# Tuning a nanobody against the UPF0235 protein MNODULE_06625

The target is MNODULE_06625, a UPF0235 protein from Nitrospirota; the sequence here may be a single domain of it. The site spans several strands and neighbouring loops, mixing hydrophobic side chains with charged ones, many of them arginines.

Target sequence: MESPFRPYKSGALLHLRVTPNASRDSIEGCVMGMLRLKLRAIPAEGTANAACIRYLSKLFSLPKSRLEIVRGEKFREKWIWFKEVDQSVLNQQLDKILQAAE

Starting nanobody: QVQLQESGGGLVQAGGSLRLSCAASGITSSDYYMAWYRQTPGKQRERIAIIYSSGNTGYVDSVKGRFTISRDDAKNTMYLQMNSLIPEDTAVYYCNLTVFGEDYPDVFWGRGTQVTVSS

In silico complex, binder last:
């Protein structure tokens, strides 16, 4: 199964699809190497992006300053750089997060 | 400069087949993948099939067993063979290329080709 994380510089890139305007923030799984999230935030670009970064920061226990949207700021599909953290650590965290959410 | 050109769309009866092509030019990196997306009116684009540089493939469940993605490296052309088509497959199909280099991933899209499946 393809991880949604790939190595990138001193960290990893996450491929992500966001569905805004949801009833709650939730992680919906990973399909074809792309993580799917639902967020309460309205579809206004700045609001949804900020909510996305906050939610990922909480989920992976990383400061928001370690996360940067590098592609897809205006789209539901985004590439997010997780700085200074190994892909293997992120994969282990994601496995636990996905198991807890079922 | 990267260019993507889709072809092969059209009108087809339910149960029929189509083969989509995406010719790519201007790729300057060996670290990339290609994918097919589709979009119905009022919905967001969805990835339905992917082919990695390794040759490995992936599919969304709704097309598994009916659609086959492939690539001809000599022609830099990706294909989507679509069999057993149903009206729910009606959409604009987009070629996608994602290239990984020293900088951010570069994401490229074709202009799309319409597939219409009549009952």
């Amino acid at each position: 199964m393809e991880s949604p994380f790939r190595p990138y510089k001193s960290g990893a890139l996450l491929h992500l699809r966001v569905t805004p305007n949801a009833s709650r923030d939730s992680i919906e799984g990973c399909v074809m190497g792309m993580l799917r999230l639902k967020l309460r935030a309205i579809p206004a670009e700045g609001t949804a992006n900020a909510a996305c970064i906050r939610y990922l920061s909480k989920l992976f226990s990383l400061p928001k300053s370690r996360l940067e949207i590098v592609r897809g700021e205006k789209f539901r599909e985004k590439w997010i750089w997780f700085k200074e953290v190994d892909q293997s650590v992120l994969n282990q965290q994601l496995d636990k997060i996905l198991q807890a959410a079922e | 400069q990267v260019q993507l050109q889709e072809s092969g769309g059209g009108l087809v009866q339910a149960g029929g087949s189509l083969r989509l092509s995406c010719a790519a030019s201007g790729i300057t990196s060996s670290d990339y993948y290609m994918a097919w997306y589709r979009q119905t009116p009022g919905k967001q684009r969805e990835r339905i099939a992917i082919i990695y540089s390794s040759g490995n493939t992936g599919y969304v469940d709704s097309v598994k067993g009916r659609f086959t993605i492939s690539r001809d490296d000599a022609k830099n052309t990706m294909y989507l063979q679509m069999n057993s088509l149903i009206p729910e497959d009606t959409a604009v199909y987009y070629c996608n290329l994602t290239v990984f280099g020293e900088d951010y991933p570069d994401v490229f899209w074709g202009r799309g080709t319409q597939v219409t499946v009549s009952s």

All structures and outcomes here are computed, and none is measured. Numbering is sequential along each chain, with no antibody scheme. Target residues are always marked as such; all others belong to the binder.

At the start, CDR3 covers target Leu13 and Trp79, CDR1 reaches target Arg6, and the framework meets target Met32 and Glu77. Each trial modifies the incumbent, the best design so far.

## CDR3 and the CDR2 edge

Trial 1 puts glycine in place of Phe100, which rests against target Arg6, Leu13 and Trp79, and glutamate in place of Tyr104, which contacts target Tyr8 and Val70. With this pair, predicted binding suffers badly. No reliable pose emerges, plausibly because removing both rings strips away much of the loop's packing surface.

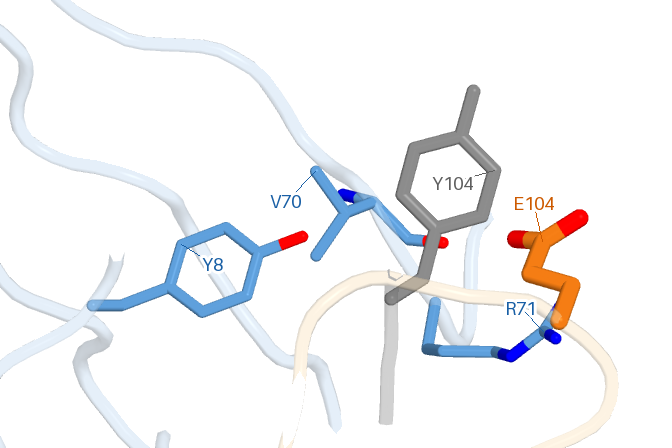
Glutamate in place of Tyr104, overlaid on the earlier pose near target Tyr8, Val70 and Arg71, with the old side chain gray, the new orange and target residues blue. Throughout, dashed lines are the polar contacts of just the one model drawn; the text counts only contacts that most of the models share.

Trial 2 puts arginine in place of Asn56, which has no lasting contact, and threonine in place of Tyr59, which grazes target Met32. Against the incumbent, this is predicted to make a better binder, and both substitutions carry forward. Arg56 forms a salt bridge with target Glu2, the likely source of the gain, although Tyr52 stops packing there. Thr59 remains peripheral.

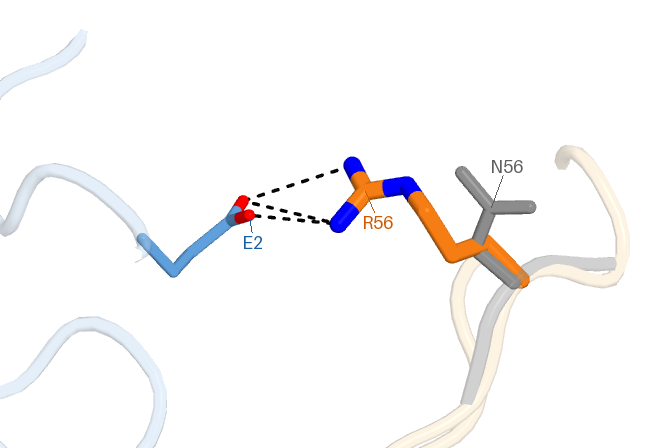
Arginine in place of Asn56, beside target Glu2.

Trial 3 introduces glutamine in place of Phe100, aspartate in place of Gly101 and valine in place of Asp103. The phenylalanine lies against target Arg6 and Trp79; the glycine brushes target Tyr8, to which the aspartate's backbone hydrogen-bonds. Compared with the incumbent, the variant shows a large loss of predicted affinity. It cannot be placed confidently, perhaps because polar glutamine replaces a ring poorly.

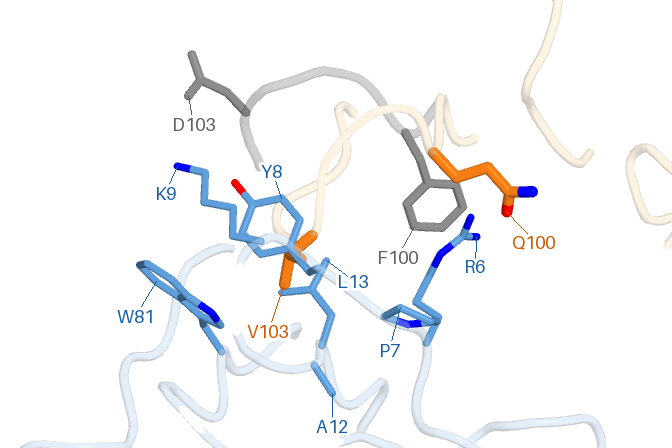
Glutamine in place of Phe100 and valine in place of Asp103, overlaid on the earlier pose near target Arg6 and Tyr8.

Trial 4 tests tryptophan in place of Phe100 and aspartate in place of Gly101, at those same contacts, plus threonine in place of Asp106, which salt-bridges target Arg71. Here, modelled binding suffers severely. Trp100 keeps the ring's partners, but neither Asp101 nor Thr106 holds a contact, and Tyr33 leaves target Trp79. The lost charge pair and bulkier ring may both contribute.

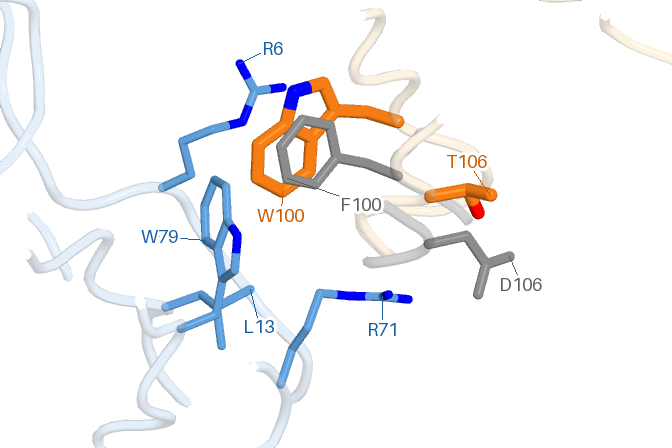
Tryptophan in place of Phe100 and threonine in place of Asp106, with target Arg6, Arg71 and Trp79.

Trial 5 puts histidine in place of Tyr52, glycine in place of Glu102 and isoleucine in place of Val107. The old residues only skim the target, respectively at its Glu2 and Met32, its Tyr8 and Lys9, and its Trp79. The prediction is a better binder, which becomes the incumbent. His52 hydrogen-bonds to target Glu2, Ile107 brushes target Arg71 and Trp79, and Gly102 has no steady partner. The new bond or a freer loop may outweigh Tyr104's lost contacts with target Tyr8 and Trp81.

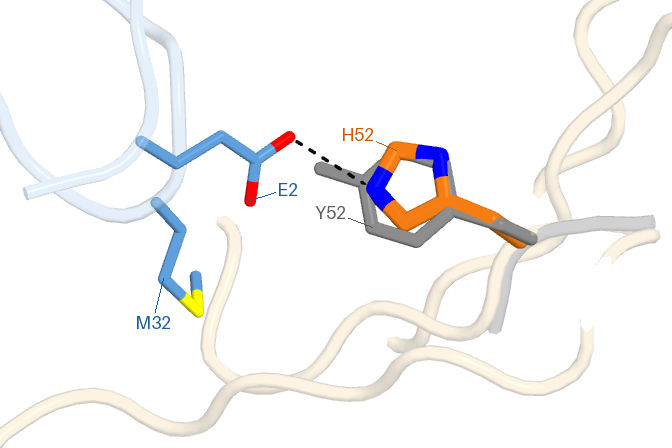
Histidine in place of Tyr52, with target Glu2 and Met32.

## Around target Arg71 and Met32

Trial 6 tries tyrosine in place of His52, the hydrogen-bond partner of target Glu2, and glutamine in place of both Asp106 and Ile107, which respectively salt-bridge and brush target Arg71. Relative to the incumbent, the variant loses predicted affinity. Tyr52 packs against target Glu2, while the glutamines make only glancing contacts. Neutralising Asp106 is a likely cost.

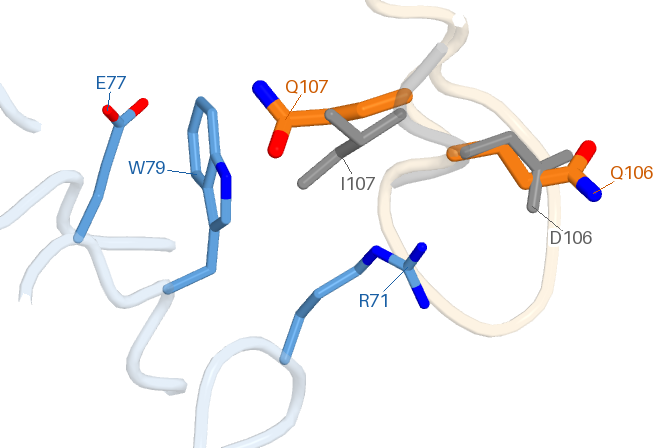
Glutamine in place of Asp106 and Ile107, with target Arg71, Glu77 and Trp79.

Trial 7 places tyrosine in place of Arg56, partner of target Glu2; isoleucine in place of Pro105, which sits against target Leu13, Arg71 and Trp79; and glutamate in place of the lightly engaged Ile107. On this combination, computed binding suffers. Positions 105 and 107 keep their contacts, but Tyr56 has none, suggesting that the missing salt bridge matters.

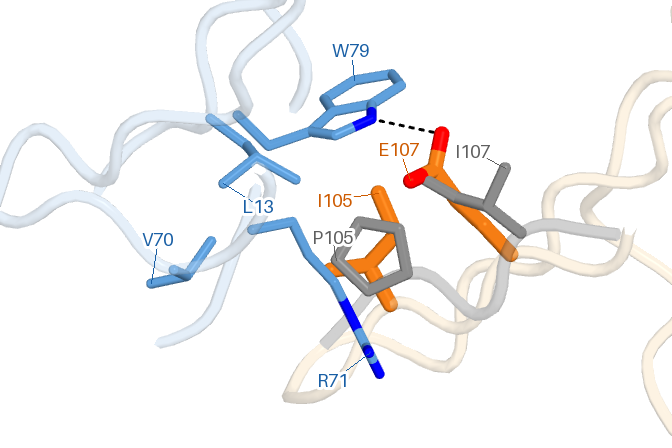
Isoleucine in place of Pro105 and glutamate in place of Ile107, with target Leu13, Arg71 and Trp79.

Trial 8 puts glutamate in place of Gly58 and serine in place of Thr98, which graze target Met32 and Trp79 respectively. Against the incumbent, this is predicted to leave a much poorer binder. Ser98 still only grazes its partner. Glu58 packs against target Met32 but approaches target Glu2, so repulsion between the acids is a plausible cause.

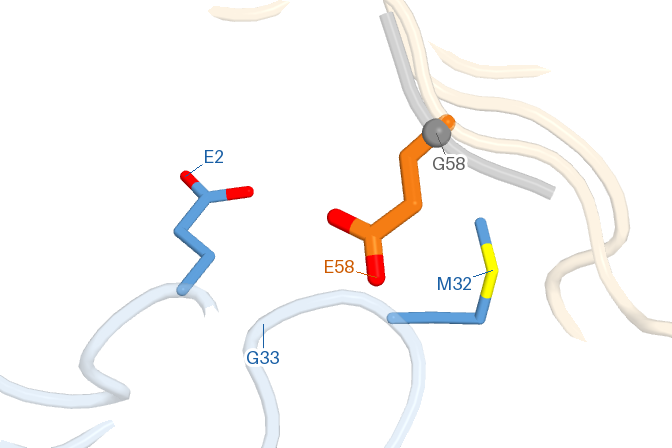
Glutamate in place of Gly58, with target Glu2, Met32 and Gly33.

Trial 9 brings leucine in place of Thr59, at the edge of target Met32, and threonine in place of Pro105, against target Leu13, Arg71 and Trp79. The variant shows a steep loss of expected affinity. Leu59 stays marginal. Thr105 retains target Leu13 and a backbone hydrogen bond to target Arg71 but gives up the other packing, probably being too polar for this patch.

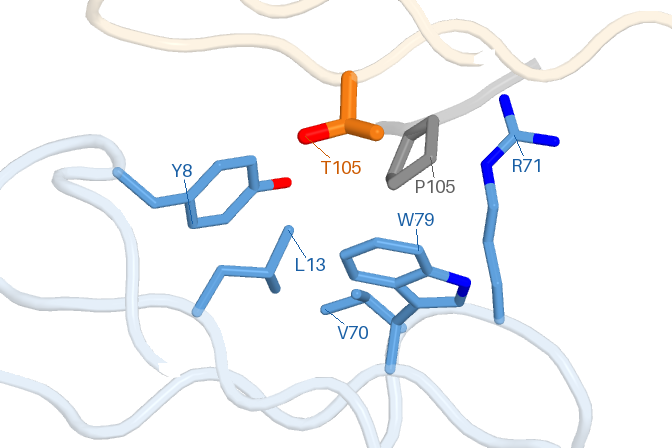
Threonine in place of Pro105, with target Leu13, Arg71 and Trp79.

## The patch around target Trp79

Trial 10 combines isoleucine in place of Phe100, glutamate in place of Asp103 and histidine in place of Tyr104. The originals contact target Arg6 and Trp79, target Tyr8, and target Arg71, respectively. Predicted binding suffers greatly. With no dependable pose, reduced aromatic packing is only a guess at the cause.

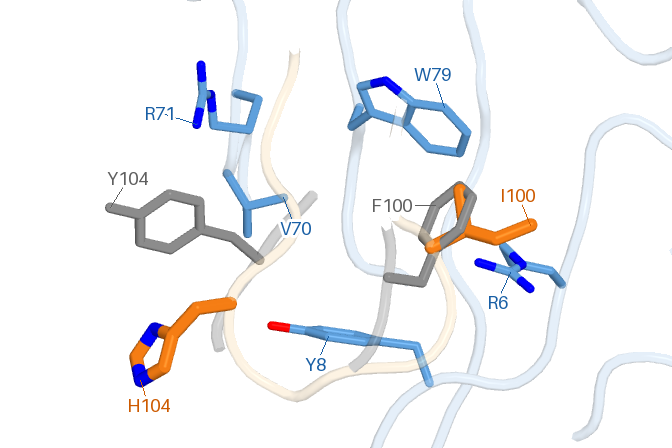
Isoleucine in place of Phe100 and histidine in place of Tyr104, overlaid on the earlier pose near target Arg6, Arg71 and Trp79.

Trial 11 puts methionine in place of Tyr33 and alanine in place of Phe100, both rings resting on target Trp79, with glutamate in place of Asp103, beside target Tyr8. A far poorer binder than the incumbent is predicted. Its placement is uncertain, possibly because target Trp79 loses both aromatic neighbours.

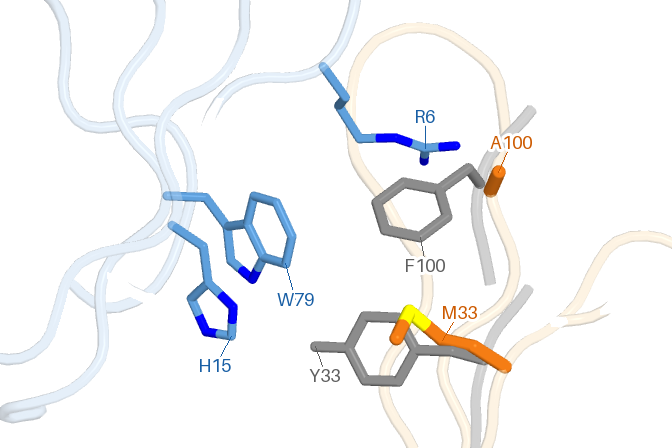
Methionine in place of Tyr33 and alanine in place of Phe100, overlaid on the earlier pose near target Arg6, His15 and Trp79.

Trial 12 tests tryptophan in place of both Gly58, near target Met32, and Tyr104, against target Arg71, plus isoleucine in place of Thr98, near target Trp79. Compared with the incumbent, computed affinity falls sharply. No trustworthy complex results; all three side chains grow, so crowding is a reasonable suspicion.

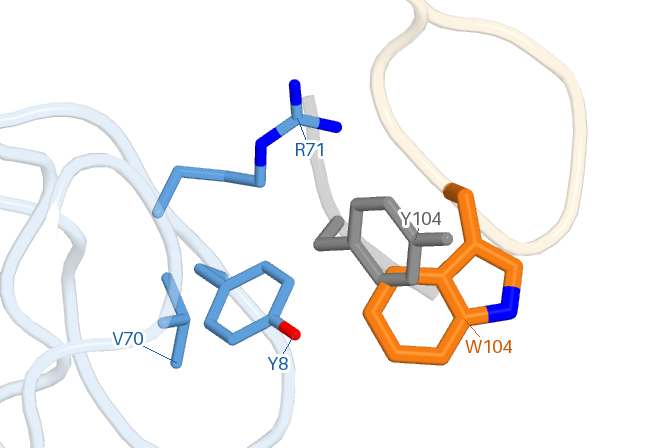
Tryptophan in place of Tyr104, overlaid on the earlier pose near target Tyr8, Val70 and Arg71.

Trial 13 uses leucine in place of Phe100, on target Arg6 and Trp79, and glutamate in place of Asp103, backbone-bonded to target Tyr8. With these two, modelled binding suffers heavily. Both retain those partners, while in the framework Gln44 gains hydrogen bonds and Glu46 loses a salt bridge to target Arg36. The contacts do not explain so large a drop.

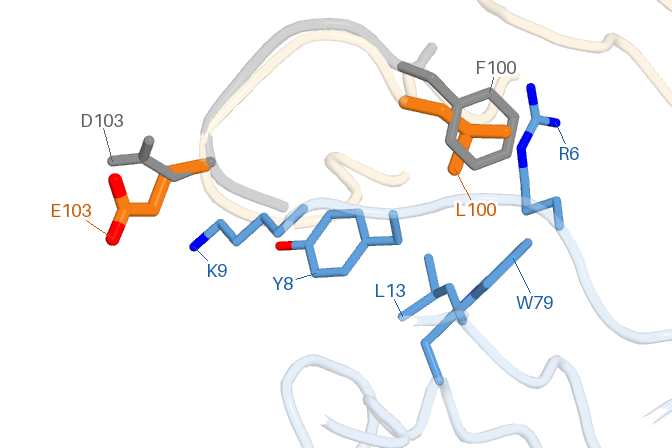
Leucine in place of Phe100 and glutamate in place of Asp103, with target Arg6, Tyr8 and Trp79.

Trial 14 puts tyrosine in place of both His52, bonded to target Glu2, and Thr59, near target Met32, with leucine in place of Pro105, on target Leu13, Arg71 and Trp79. Against the incumbent, this is predicted to give a better binder, and all three carry forward.

Leu105 packs against target Leu13 and Trp79 and keeps the backbone bond to target Arg71. Tyr52, Gly102 and Gln44 gain hydrogen bonds to the backbones of target Met32, Lys9 and Arg76, respectively. Replacing rigid proline may let the loop settle while staying hydrophobic, though no substitution is isolated. The Glu46 bridge disappears here too, so it seems dispensable.

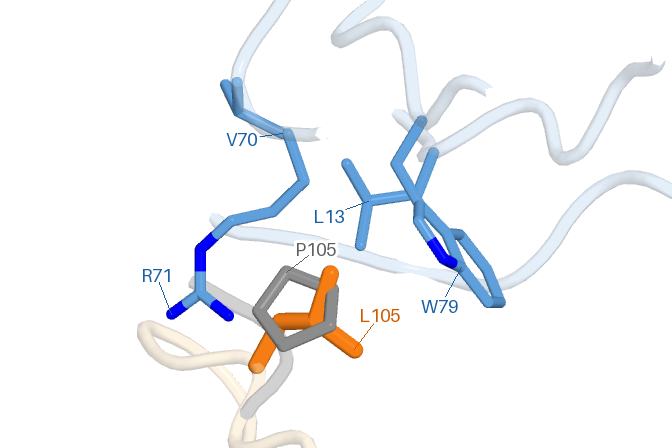
Leucine in place of Pro105, with target Leu13, Val70, Arg71 and Trp79.

## CDR1 and its neighbours

Trial 15 tries tryptophan in place of Asp31, which salt-bridges target Arg6, and methionine in place of Tyr59, which skims target Met32. Relative to the incumbent, the variant shows a loss of predicted affinity. Met59 remains peripheral and Trp31 finds no steady partner, pointing to the broken charge pair. Tyr52 also loses its hydrogen bond.

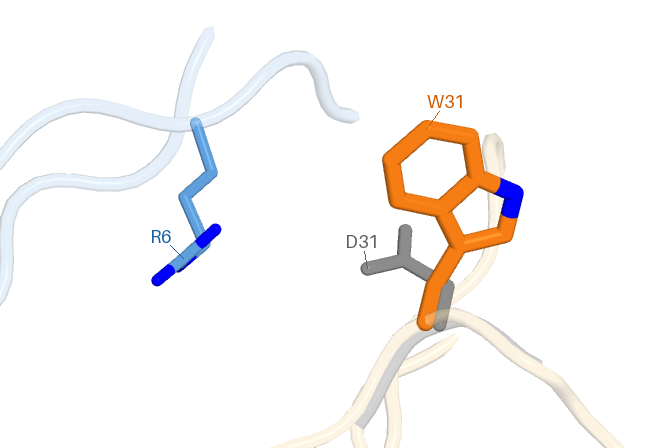
Tryptophan in place of Asp31, beside target Arg6.

Trial 16 puts tryptophan in place of Tyr33, on target Trp79, and glutamate in place of Asp103, now against target Lys9. On this pair, expected binding suffers badly. Trp33 contacts target Arg6 and Trp79, while Glu103 merely brushes target Tyr8 and Lys9. The longer acid may fit this turn poorly.

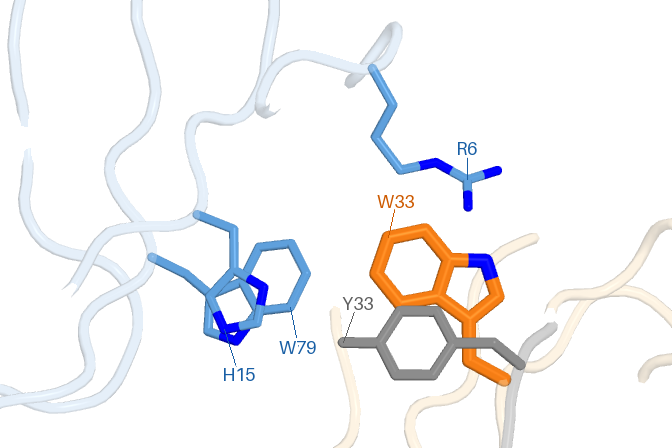
Tryptophan in place of Tyr33, with target Arg6, His15 and Trp79.

Trial 17 introduces glutamate in place of Asp31, partner of target Arg6; alanine in place of Gly58, near target Met32; and isoleucine in place of Leu105, on target Leu13 and Trp79. The prediction is a poorer binder than the incumbent. Those contacts all persist and Ile105 adds packing against target Arg71, leaving the loss unexplained.

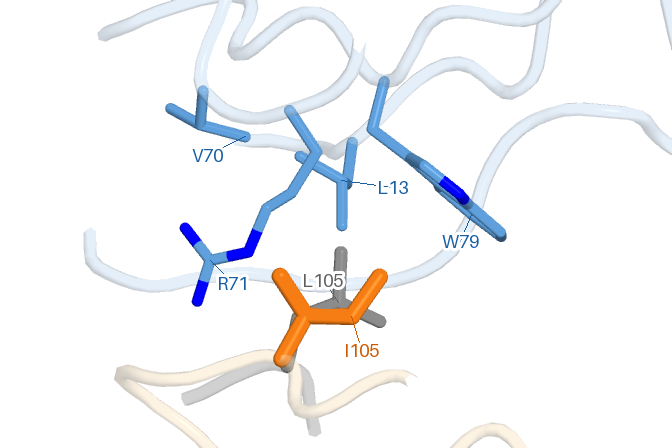
Isoleucine in place of Leu105, with target Leu13, Arg71 and Trp79.

Trial 18 combines aspartate in place of Tyr33, threonine in place of Tyr59 and alanine in place of Asp103, which adjoin target Trp79, Met32 and Lys9 respectively. The variant shows a large loss of modelled affinity. Asp33 salt-bridges target Arg6, but the ring's packing is gone. Thr59 and Ala103 make only faint contacts, and Gly102 loses its bond to target Lys9. The new charge pair apparently cannot compensate.

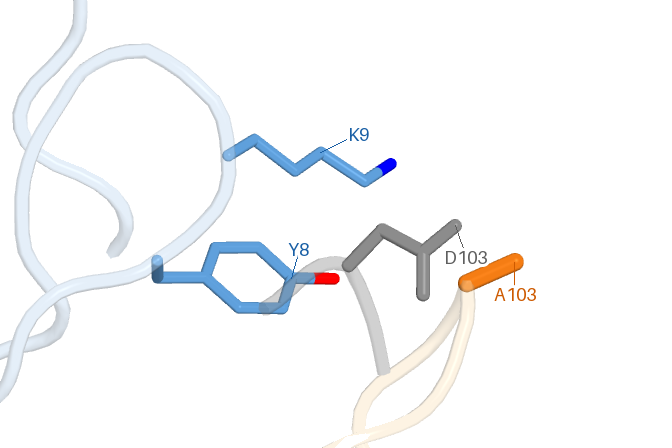
Alanine in place of Asp103, with target Tyr8 and Lys9.

Trial 19 puts asparagine in place of Tyr32, which has no stable contact; tryptophan in place of Tyr33, on target Trp79; and aspartate in place of Gly102, backbone-bonded to target Lys9. With these substitutions, predicted binding suffers. The contacts are unchanged and offer no explanation. The drop is milder than in trial 16, which shares Trp33, hinting that Glu103 adds to the cost there.

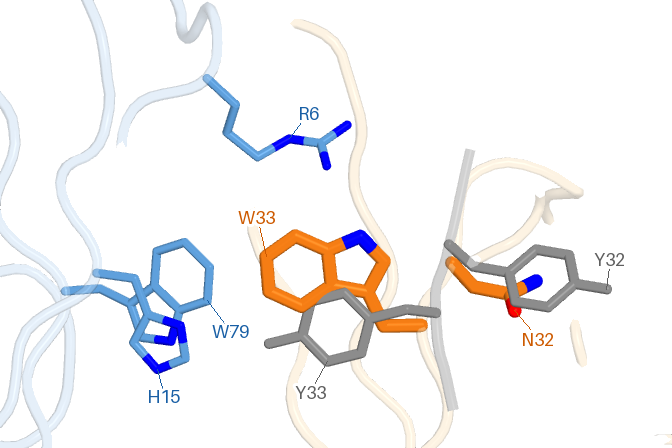
Tryptophan in place of Tyr33 and asparagine in place of Tyr32, with target Arg6, His15 and Trp79.

## The whole interface

The best design comes from trial 14 and is predicted to bind far better than the start. It carries Arg56, Gly102, Leu105 and Ile107, with positions 52 and 59 back at tyrosine.

Final nanobody: QVQLQESGGGLVQAGGSLRLSCAASGITSSDYYMAWYRQTPGKQRERIAIIYSSGRTGYVDSVKGRFTISRDDAKNTMYLQMNSLIPEDTAVYYCNLTVFGGDYLDIFWGRGTQVTVSS

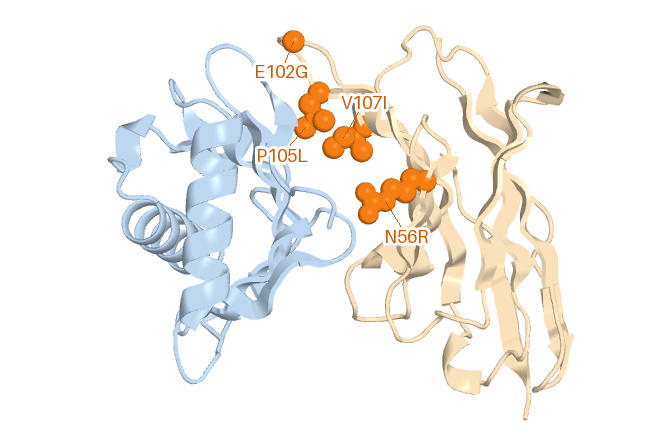
The final complex, with the target pale blue, the binder pale orange and side chains that differ from the start as orange spheres.

The predictions favor a hydrophobic centre on target Trp79: tyrosine at 33, phenylalanine at 100 and leucine at 105. Around it they favor complementary charges, with Asp31 facing target Arg6, Arg56 facing target Glu2, and Asp103 beside target Lys9. Asp106 also seems worth keeping, although its bridge to target Arg71 is not among the final contacts. Gly102 supplies a backbone bond, and Ile107 packs against target Arg71. Arg47, Ile50 and Tyr52 cover target Met32, while Tyr37 holds target Glu77.

Because substitutions come in groups, the cautions are inferences. The predictions disfavor replacing Phe100, Tyr33 or Asp103, even conservatively, as well as breaking the loops' salt bridges or putting β-branched residues at 105. They also favor leaving Gly58 small, and especially keeping an acid there away from target Glu2.